Interviewer: The target is a DUF2690 domain-containing protein from Nonomuraea, possibly one domain of it: MRIRAAVAGVAATGALLAMMSPAAHAARNYDKQDPYKTGCAASGIVSKQSTLVQKGSGKKYGTIKLMWSRKCKTNWAEVWVSPLDTGIIRVILTKPNSNGNRMVQFTYGKGNGGHHWGDMIEGAKICAWGYAVAKHTKSWANGKTAQACG
The starting design is an 88-residue minibinder: MDFGIDFTNPDPFVKAMAYLAEAAEKDEISDEELLFLQDIILKQAGEVEIHILPGMEKYKKYKEENKENIEEVAEKLVELLKEYKKQQ

A model of the two together, with the target as the first chain:
């Protein structure tokens, strides 16, 4: 359970409505939409990837991938973690070079090991990177991709 | 695990997030507190508004003075949270 005043999803949900930027494709605004339900993932490629590793031990617990849709010109992040003994998972897409920086994050509770992804943000000529963190038993691992610019 | 490991990783964001995760591994903060502190760090990388716990307003000033030292921000956040918990 999150600390209500501090960790309520308000920070993440606050980004939801702020993403009504008119600079998105007016006829097809893919911001905050699922890459698979929209069909954007069908033209998806892996732009960058990295490994989730535990600091200190260097043990590998998964993979974080920064995706790019050729058709939709969007980015999203995907994470693959062990299906066994996996607790909390976070997957994050960040666009630090955009005016006003943009972020999408999804958090999954205990027992959700495997493959997860987040929603898209428009990425034409905008740099992005992906990040993930996952708990495995009592250990935490994380990984960050290099940037890719659409 | 010799390949793919960079113990001298120059990315201060990854180091900051790893510091917070290590604090949770040591039971210095809870998993919920870890997620909260990670949200604060992510504000530098995203467009999200952060809701700070009552009594942590000092963080805003510290963050503005230390934007480029995000690893130190992570360390300070853990200290502020510990002090907040002592006072409730």
């Amino acid at each position: 359970m999150r600390i209500r005043a501090a960790v309520a999803g308000v920070a993440a949900t606050g980004a939801l409505l702020a993403m009504m930027s008119p600079a998105a494709h007016a006829a097809r605004n893919y911001d905050k939409q699922d890459p698979y339900k929209t069909g954007c993932a069908a033209s998806g490629i892996v732009s960058k990837q990295s490994t989730l590793v535990q600091k200190g031990s260097g043990k590998k617990y998964g993979t974080i991938k920064l995706m790019w849709s050729r058709k939709c010109k969007t980015n999203w992040a995907e994470v693959w973690v062990s299906p066994l003994d996996t607790g909390i998972i976070r997957v994050i897409l960040t666009k630090p070079n955009s005016n006003g920086n943009r972020m999408v994050q999804f958090t999954y509770g205990k027992g959700n090991g495997g493959h997860h992804w987040g929603d898209m943000i428009e990425g034409a000529k905008i740099c992005a990177w992906g990040y993930a963190v996952a708990k495995h038993t009592k250990s935490w691992a994380n990984g960050k991709t290099a940037q890719a610019c659409g | 695990m010799d390949f793919g490991i960079d113990f001298t990783n120059p990315d201060p964001f990854v180091k900051a997030m790893a510091y917070l995760a290590e604090a949770a591994e040591k039971d210095e903060i809870s998993d919920e507190e870890l997620l909260f502190l990670q949200d604060i760090i992510l504000k530098q990388a995203g467009e999200v508004e952060i809701h700070i716990l009552p009594g942590m307003e000092k963080y805003k000033k510290y963050k503005e003075e230390n934007k480029e030292n995000i690893e130190e921000v992570a360390e300070k956040l853990v200290e502020l949270l510990k002090e907040y918990k002592k006072q409730q």
Nobody has measured binding here; the structures and the effects of every mutation are computed by a structure prediction model.
The first design makes two changes to the binder, E22D in helix 1 and L42M in helix 2. How does E22D + L42M compare with the starting design?

Designer: It ranks far higher, and becomes the parent sequence. D22 keeps the salt bridge that E22 makes with the target's K55, and also packs against it. L42 packs on the target's I92 and M103; M42 reaches Q105 as well, perhaps because methionine is long and flexible. The pose shifts too, and the binder's T8, P10 and E25 gain contacts with N101, W129 and S139 of the target. The two mutations come together, so neither can take the credit alone.

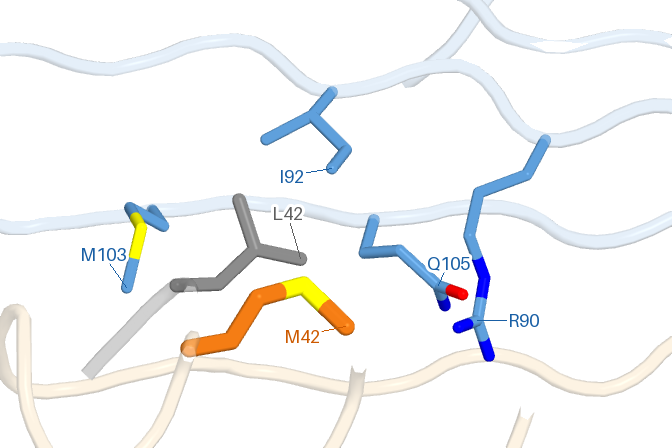
L42M in close-up, with the old side chain gray, the new one orange and the target's R90, I92, M103 and Q105 blue. The close-ups each come from a single predicted structure, whose polar contacts are dashed; the discussion ignores those that don't recur across predictions.

Interviewer: Next is D22N + A45R, one mutation in each of the first two helices. What happens?

Designer: It ranks far lower, so the parent sequence stays. In the parent, D22 holds the target's K55 by a salt bridge, while A45 packs on M103 and its backbone hydrogen-bonds to N101. For the new design the model finds no pose it trusts, so there are no new contacts to compare. Asparagine is neutral and can't form that salt bridge, which probably contributes.

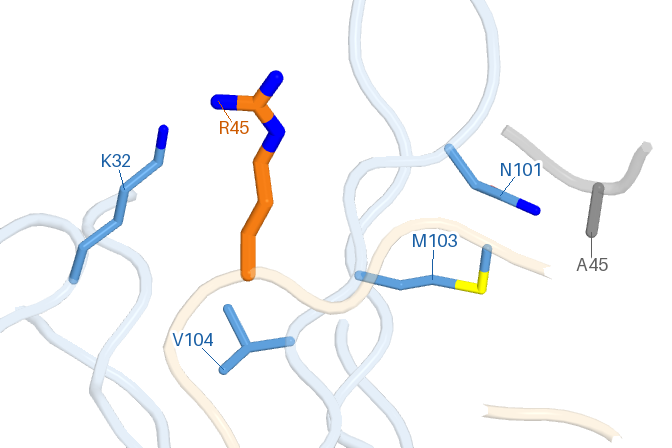
A45R, laid onto the earlier design's pose, near the target's K32, N101, M103 and V104.

Interviewer: And A24K + L34K, which puts two lysines on neighboring helices?

Designer: This one is predicted to destabilize the complex strongly, and it isn't carried forward. A24 and L34 both pack on the target's W140 in the parent. With lysines there, the predicted pose is too uncertain to read. A likely reason is that charged side chains are poorer packing partners for that tryptophan than apolar ones.

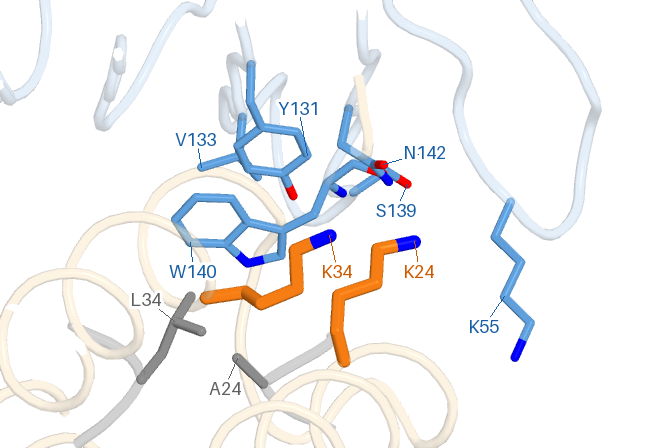
L34K and A24K, laid onto the earlier design's pose, near the target's K55, Y131, V133, S139, W140 and N142.

Interviewer: E25I + V48F changes helix 1 and the loop after helix 2. Better or worse?

Designer: Far worse in rank; the parent sequence is unchanged. E25's side chain hydrogen-bonds to the target's S139 and to the backbone of W140, and V48 packs on M103. The model can't place the new design with confidence. Isoleucine has no polar group to replace E25's hydrogen bonds, which may explain part of the drop, though V48F could matter as much.

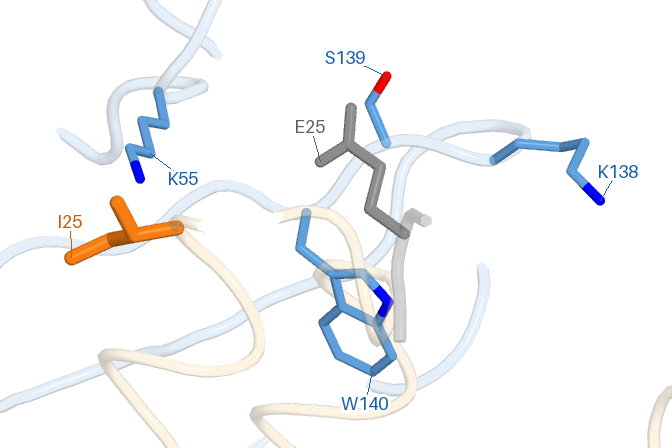
E25I, laid onto the earlier design's pose, near the target's K55, K138, S139 and W140.

Interviewer: Now four at once: T8N + A18M + E47Y + G55S. T8, E47 and G55 are in loops, and A18 is in helix 1.

Designer: The design ranks far lower and is dropped. The parent's E47 pairs backbone to backbone with the target's N101 and M103, and T8's backbone bonds to N101. Both contacts disappear as the pose shifts, along with backbone pairing by the binder's E49 and H51. Q38 packing on R90 is a small return. The loss of pairing fits the result, but which mutation triggers it is unclear.

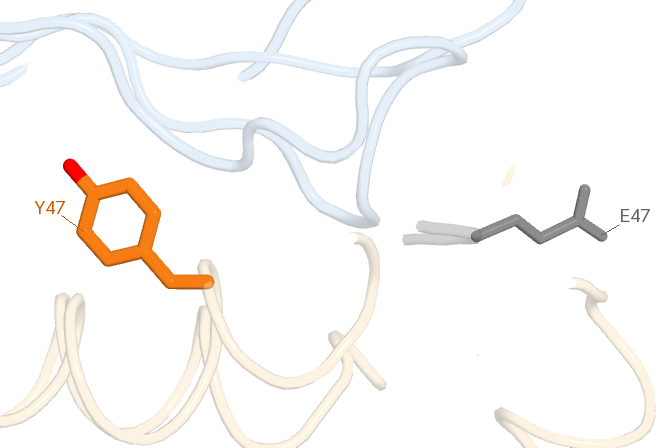
E47Y, with the old binder laid onto the new pose; no target residue is close enough to be drawn.

Interviewer: What about D22H + D31H, which replaces an aspartate in each of two helices?

Designer: It is predicted to destabilize the complex by a large margin, so the parent sequence stands. D22 pairs with the target's K55. D31 pairs with K135 and also packs on I88 and W140. With both replaced, no reliable pose emerges. Histidine lacks aspartate's negative charge, so both lysines probably lose a good partner.

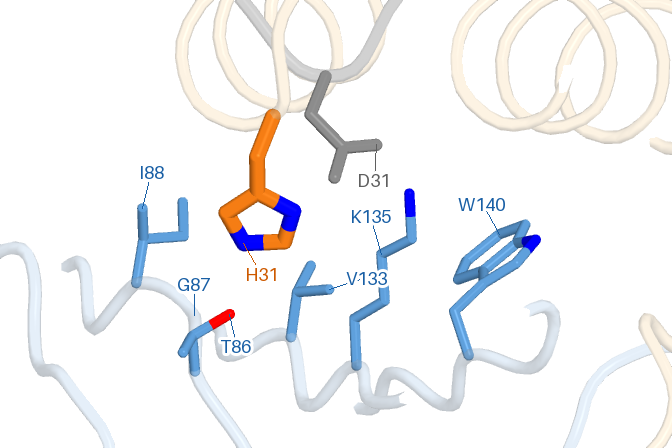
D31H near the target's T86, G87, I88, V133, K135 and W140.

Interviewer: D31E + A45L + E49M + I50N keeps the charge at position 31, but changes the end of helix 2 and the first strand. Does it hold up?

Designer: No, it ranks far lower, and the parent is kept. E49 makes a salt bridge with the target's K32 and pairs through its backbone with M103 and Q105; I50 touches Q105 only lightly. The model gives no dependable placement for the new design. Methionine can't keep the salt bridge to K32, a plausible cost. Whether D31E is harmful by itself can't be told from this set.

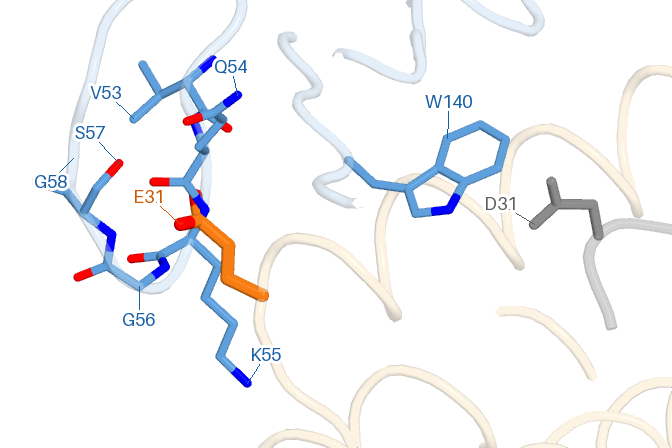
D31E, laid onto the earlier design's pose, near the target's V53, Q54, K55, G56, S57, G58 and W140.

Interviewer: D22W + E25Y + H51Y + G55Q brings in three aromatic residues. How does that rank?

Designer: Far lower, with nothing carried forward. The parent's D22 and E25 offer charge and hydrogen bonds to the target's K55, S139 and W140. H51 packs on Q105 and F106 and pairs through its backbone with Q105 and T107, while G55 has only slight contact with G109. The new interface can't be modelled with confidence. Tryptophan at 22 has no charge to offer K55, which is one likely problem among several.

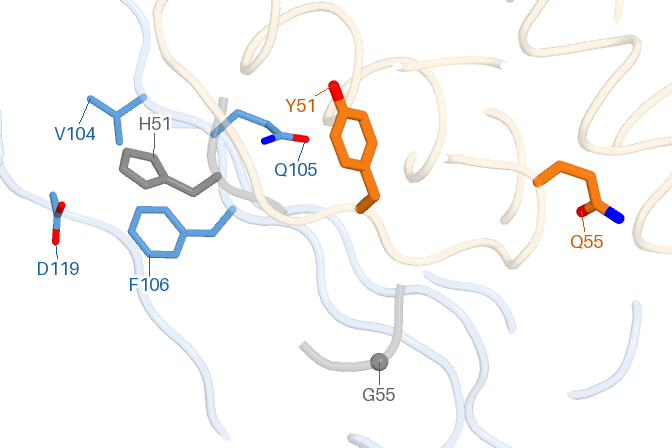
H51Y and G55Q, laid onto the earlier design's pose, near the target's V104, Q105, F106 and D119.

Interviewer: D11N + D31R changes one aspartate near each end of the helix 1 and helix 2 pair. What is the effect?

Designer: The complex is predicted to be strongly destabilized, and the parent sequence remains. D11 only grazes the target's K144, so D31 has more to lose: its salt bridge with K135 and its packing on I88 and W140. No trustworthy pose comes back. Arginine would set a positive charge beside K135, and that repulsion probably hurts.

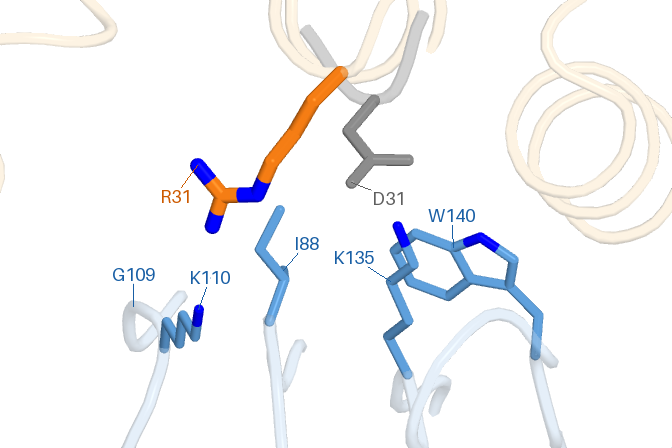
D31R, laid onto the earlier design's pose, near the target's I88, G109, K110, K135 and W140.

Interviewer: Then D22E + L37Q + E47V + L53Q. That returns position 22 to glutamate and changes helix 2 and two loops.

Designer: It ranks higher, and is the new parent sequence. E22 keeps both the packing and the salt bridge with the target's K55. L37 has no steady contact with the target, and neither does Q37. V47 gives up backbone pairing with N101 and M103 but packs on M103. Q53 still packs on F106 and Y108 and keeps its backbone pairing with T107. The binder's D39 also gains a hydrogen bond to Q105. Glutamine may simply suit a water-exposed spot at 37 better than leucine, but the gain belongs to the set.

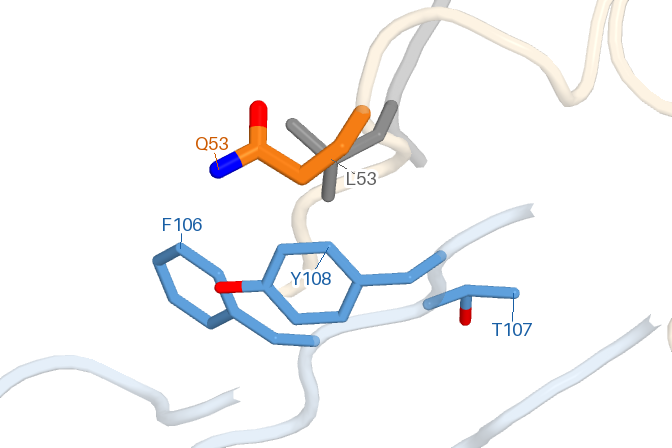
L53Q near the target's F106, T107 and Y108.

Interviewer: V48H + E49Q works on the segment leading into the first strand. Does it help?

Designer: It ranks far lower; the parent stays. H48 keeps its backbone pairing with the target's M103 but loses the packing on R102. E49 packs on K32, V104, F106 and D119 and pairs with M103 and Q105, whereas Q49 has only faint contact with those last two. Losing the negative charge near K32 may outweigh the relief of moving it away from D119. Contacts from the binder's T8 and D31 vanish as well.

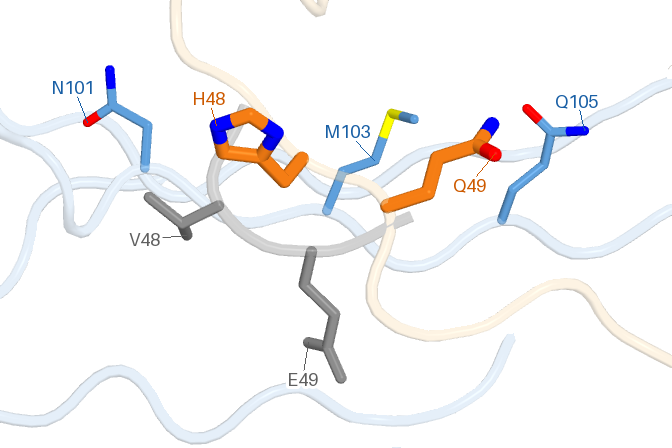
E49Q and V48H, with the old binder laid onto the new pose, near the target's N101, M103 and Q105.

Interviewer: How about E25Q + L34Y + V48L + G55F?

Designer: This design is predicted to destabilize the complex strongly and goes no further. In the parent, E25 hydrogen-bonds to the target's Q54 and S139, L34 packs on W140, V48 packs on R102, and G55 sits lightly by G109. The model doesn't settle on a convincing pose. Three of the four new side chains are bulkier, so crowding is a reasonable guess, but no single mutation is isolated.

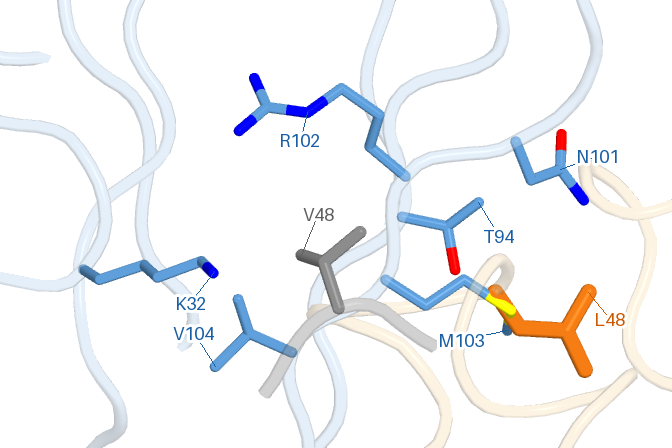
V48L, laid onto the earlier design's pose, near the target's K32, T94, N101, R102, M103 and V104.

Interviewer: A45H + P54L, at the end of helix 2 and in a later loop?

Designer: Far lower again, with the parent sequence retained. H45 loses the packing on the target's M103 and the backbone hydrogen bond to N101, leaving a light touch. L54 does gain packing on M1 and backbone pairing with G109, and the binder's P10 now packs on K144, but T8 loses its bond to N101. Histidine's larger ring may not fit where alanine does.

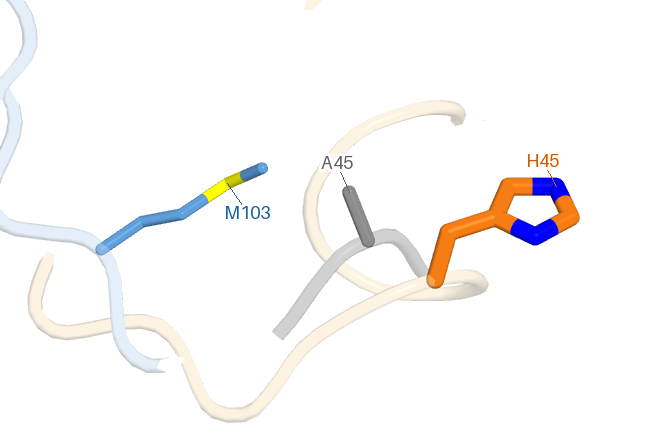
A45H near the target's M103.

Interviewer: P10Y + D31L puts an aromatic at the start of helix 1 and a greasy residue in helix 2. Where does it land?

Designer: It ranks far lower and isn't kept. Y10 looks good locally: it packs on the target's W129 and K144, and its side chain hydrogen-bonds to the backbone of G130. But the binder's F13 and V14 lose their packing on W129. L31 still packs on I88 and W140, yet has no charge for K135, and that missing salt bridge is a likely cost.

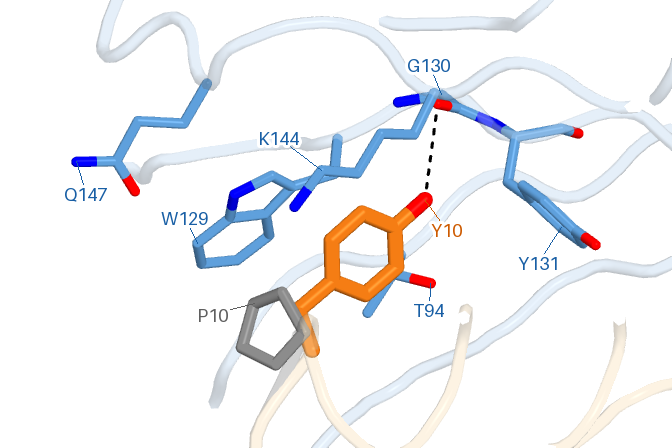
P10Y near the target's T94, W129, G130, Y131, K144 and Q147.

Interviewer: Q53F + Y59D changes a loop and helix 3. Does the new aromatic pay off?

Designer: No, the complex is predicted to be much less stable, so the parent holds. F53 keeps its contacts with the target's F106, T107 and Y108 and adds packing on R2 and I3. Y59's slight contact with R90 goes, as do hydrogen bonds from the binder's D31 to W140 and D39 to Q105. Those losses look modest beside the size of the drop, so the contacts don't fully explain it.

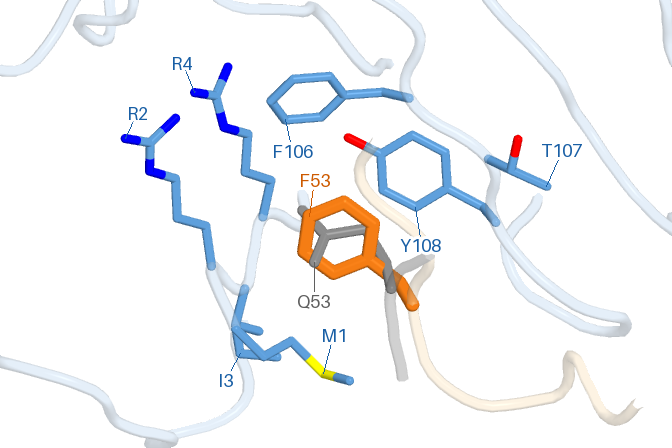
Q53F near the target's M1, R2, I3, R4, F106, T107 and Y108.

Interviewer: Last, P10R + E22R + L35S + Q38H, spread over helices 1 and 2?

Designer: It ranks far lower. The parent's P10 packs on the target's W129, E22 pairs with K55, L35 packs on I88 and R90, and Q38 hydrogen-bonds to R90. With all four changed, no pose is convincing. Arginine at 22 would face K55 with the same charge, a probable source of trouble.

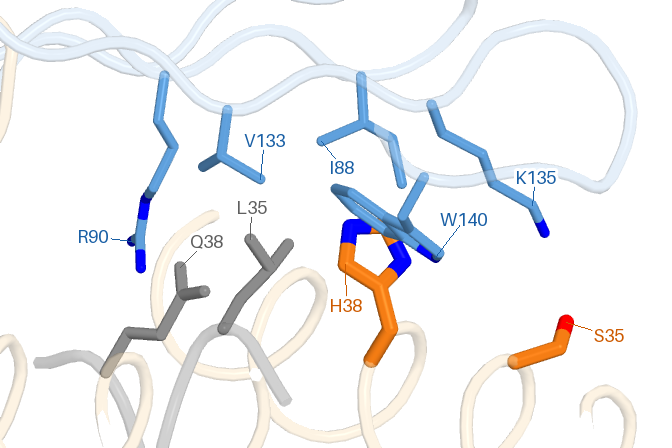
Q38H and L35S, laid onto the earlier design's pose, near the target's I88, R90, V133, K135 and W140.

Interviewer: So which design finishes on top?

Designer: The one with D22E + L37Q + E47V + L53Q. Relative to the starting design it carries L37Q, L42M, E47V and L53Q, with E22 back in place, and it ranks far higher: MDFGIDFTNPDPFVKAMAYLAEAAEKDEISDEELLFQQDIIMKQAGVVEIHIQPGMEKYKKYKEENKENIEEVAEKLVELLKEYKKQQ

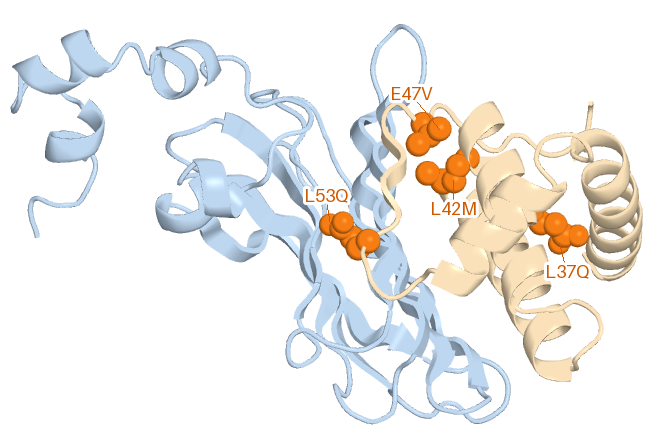
The whole final complex, target pale blue and binder pale orange, with the side chains that differ from the start as orange spheres.

Interviewer: What does this target want from a binder?

Designer: The predictions favor negative charge opposite its lysines. At 22, aspartate and glutamate both appear in designs that rank higher, while every neutral or positive replacement sits in one that ranks far lower. D31, facing K135, I88 and W140, is best left alone: even glutamate appears only in a losing set. E25 and E49 also look worth keeping, for S139 and K32.

Next come apolar side chains against the aromatic patch: F13, V14 and M17 on W129 and Y131, and A21 and L34 on W140. M42 suits I92, M103 and Q105. A45 seems to need to stay small, since arginine, leucine and histidine all come in designs that fall.

Finally, protect the backbone pairing of 48, 49, 51 and 53 with the target's strand from M103 to T107. Avoid lysine against W140, positive charge near K55 or K135, and bulk at 45. Most of these mutations were tried in groups, so treat each as a lead, not a proven rule. New contacts alone aren't enough either: P10Y and Q53F both gain some, in designs that rank far lower.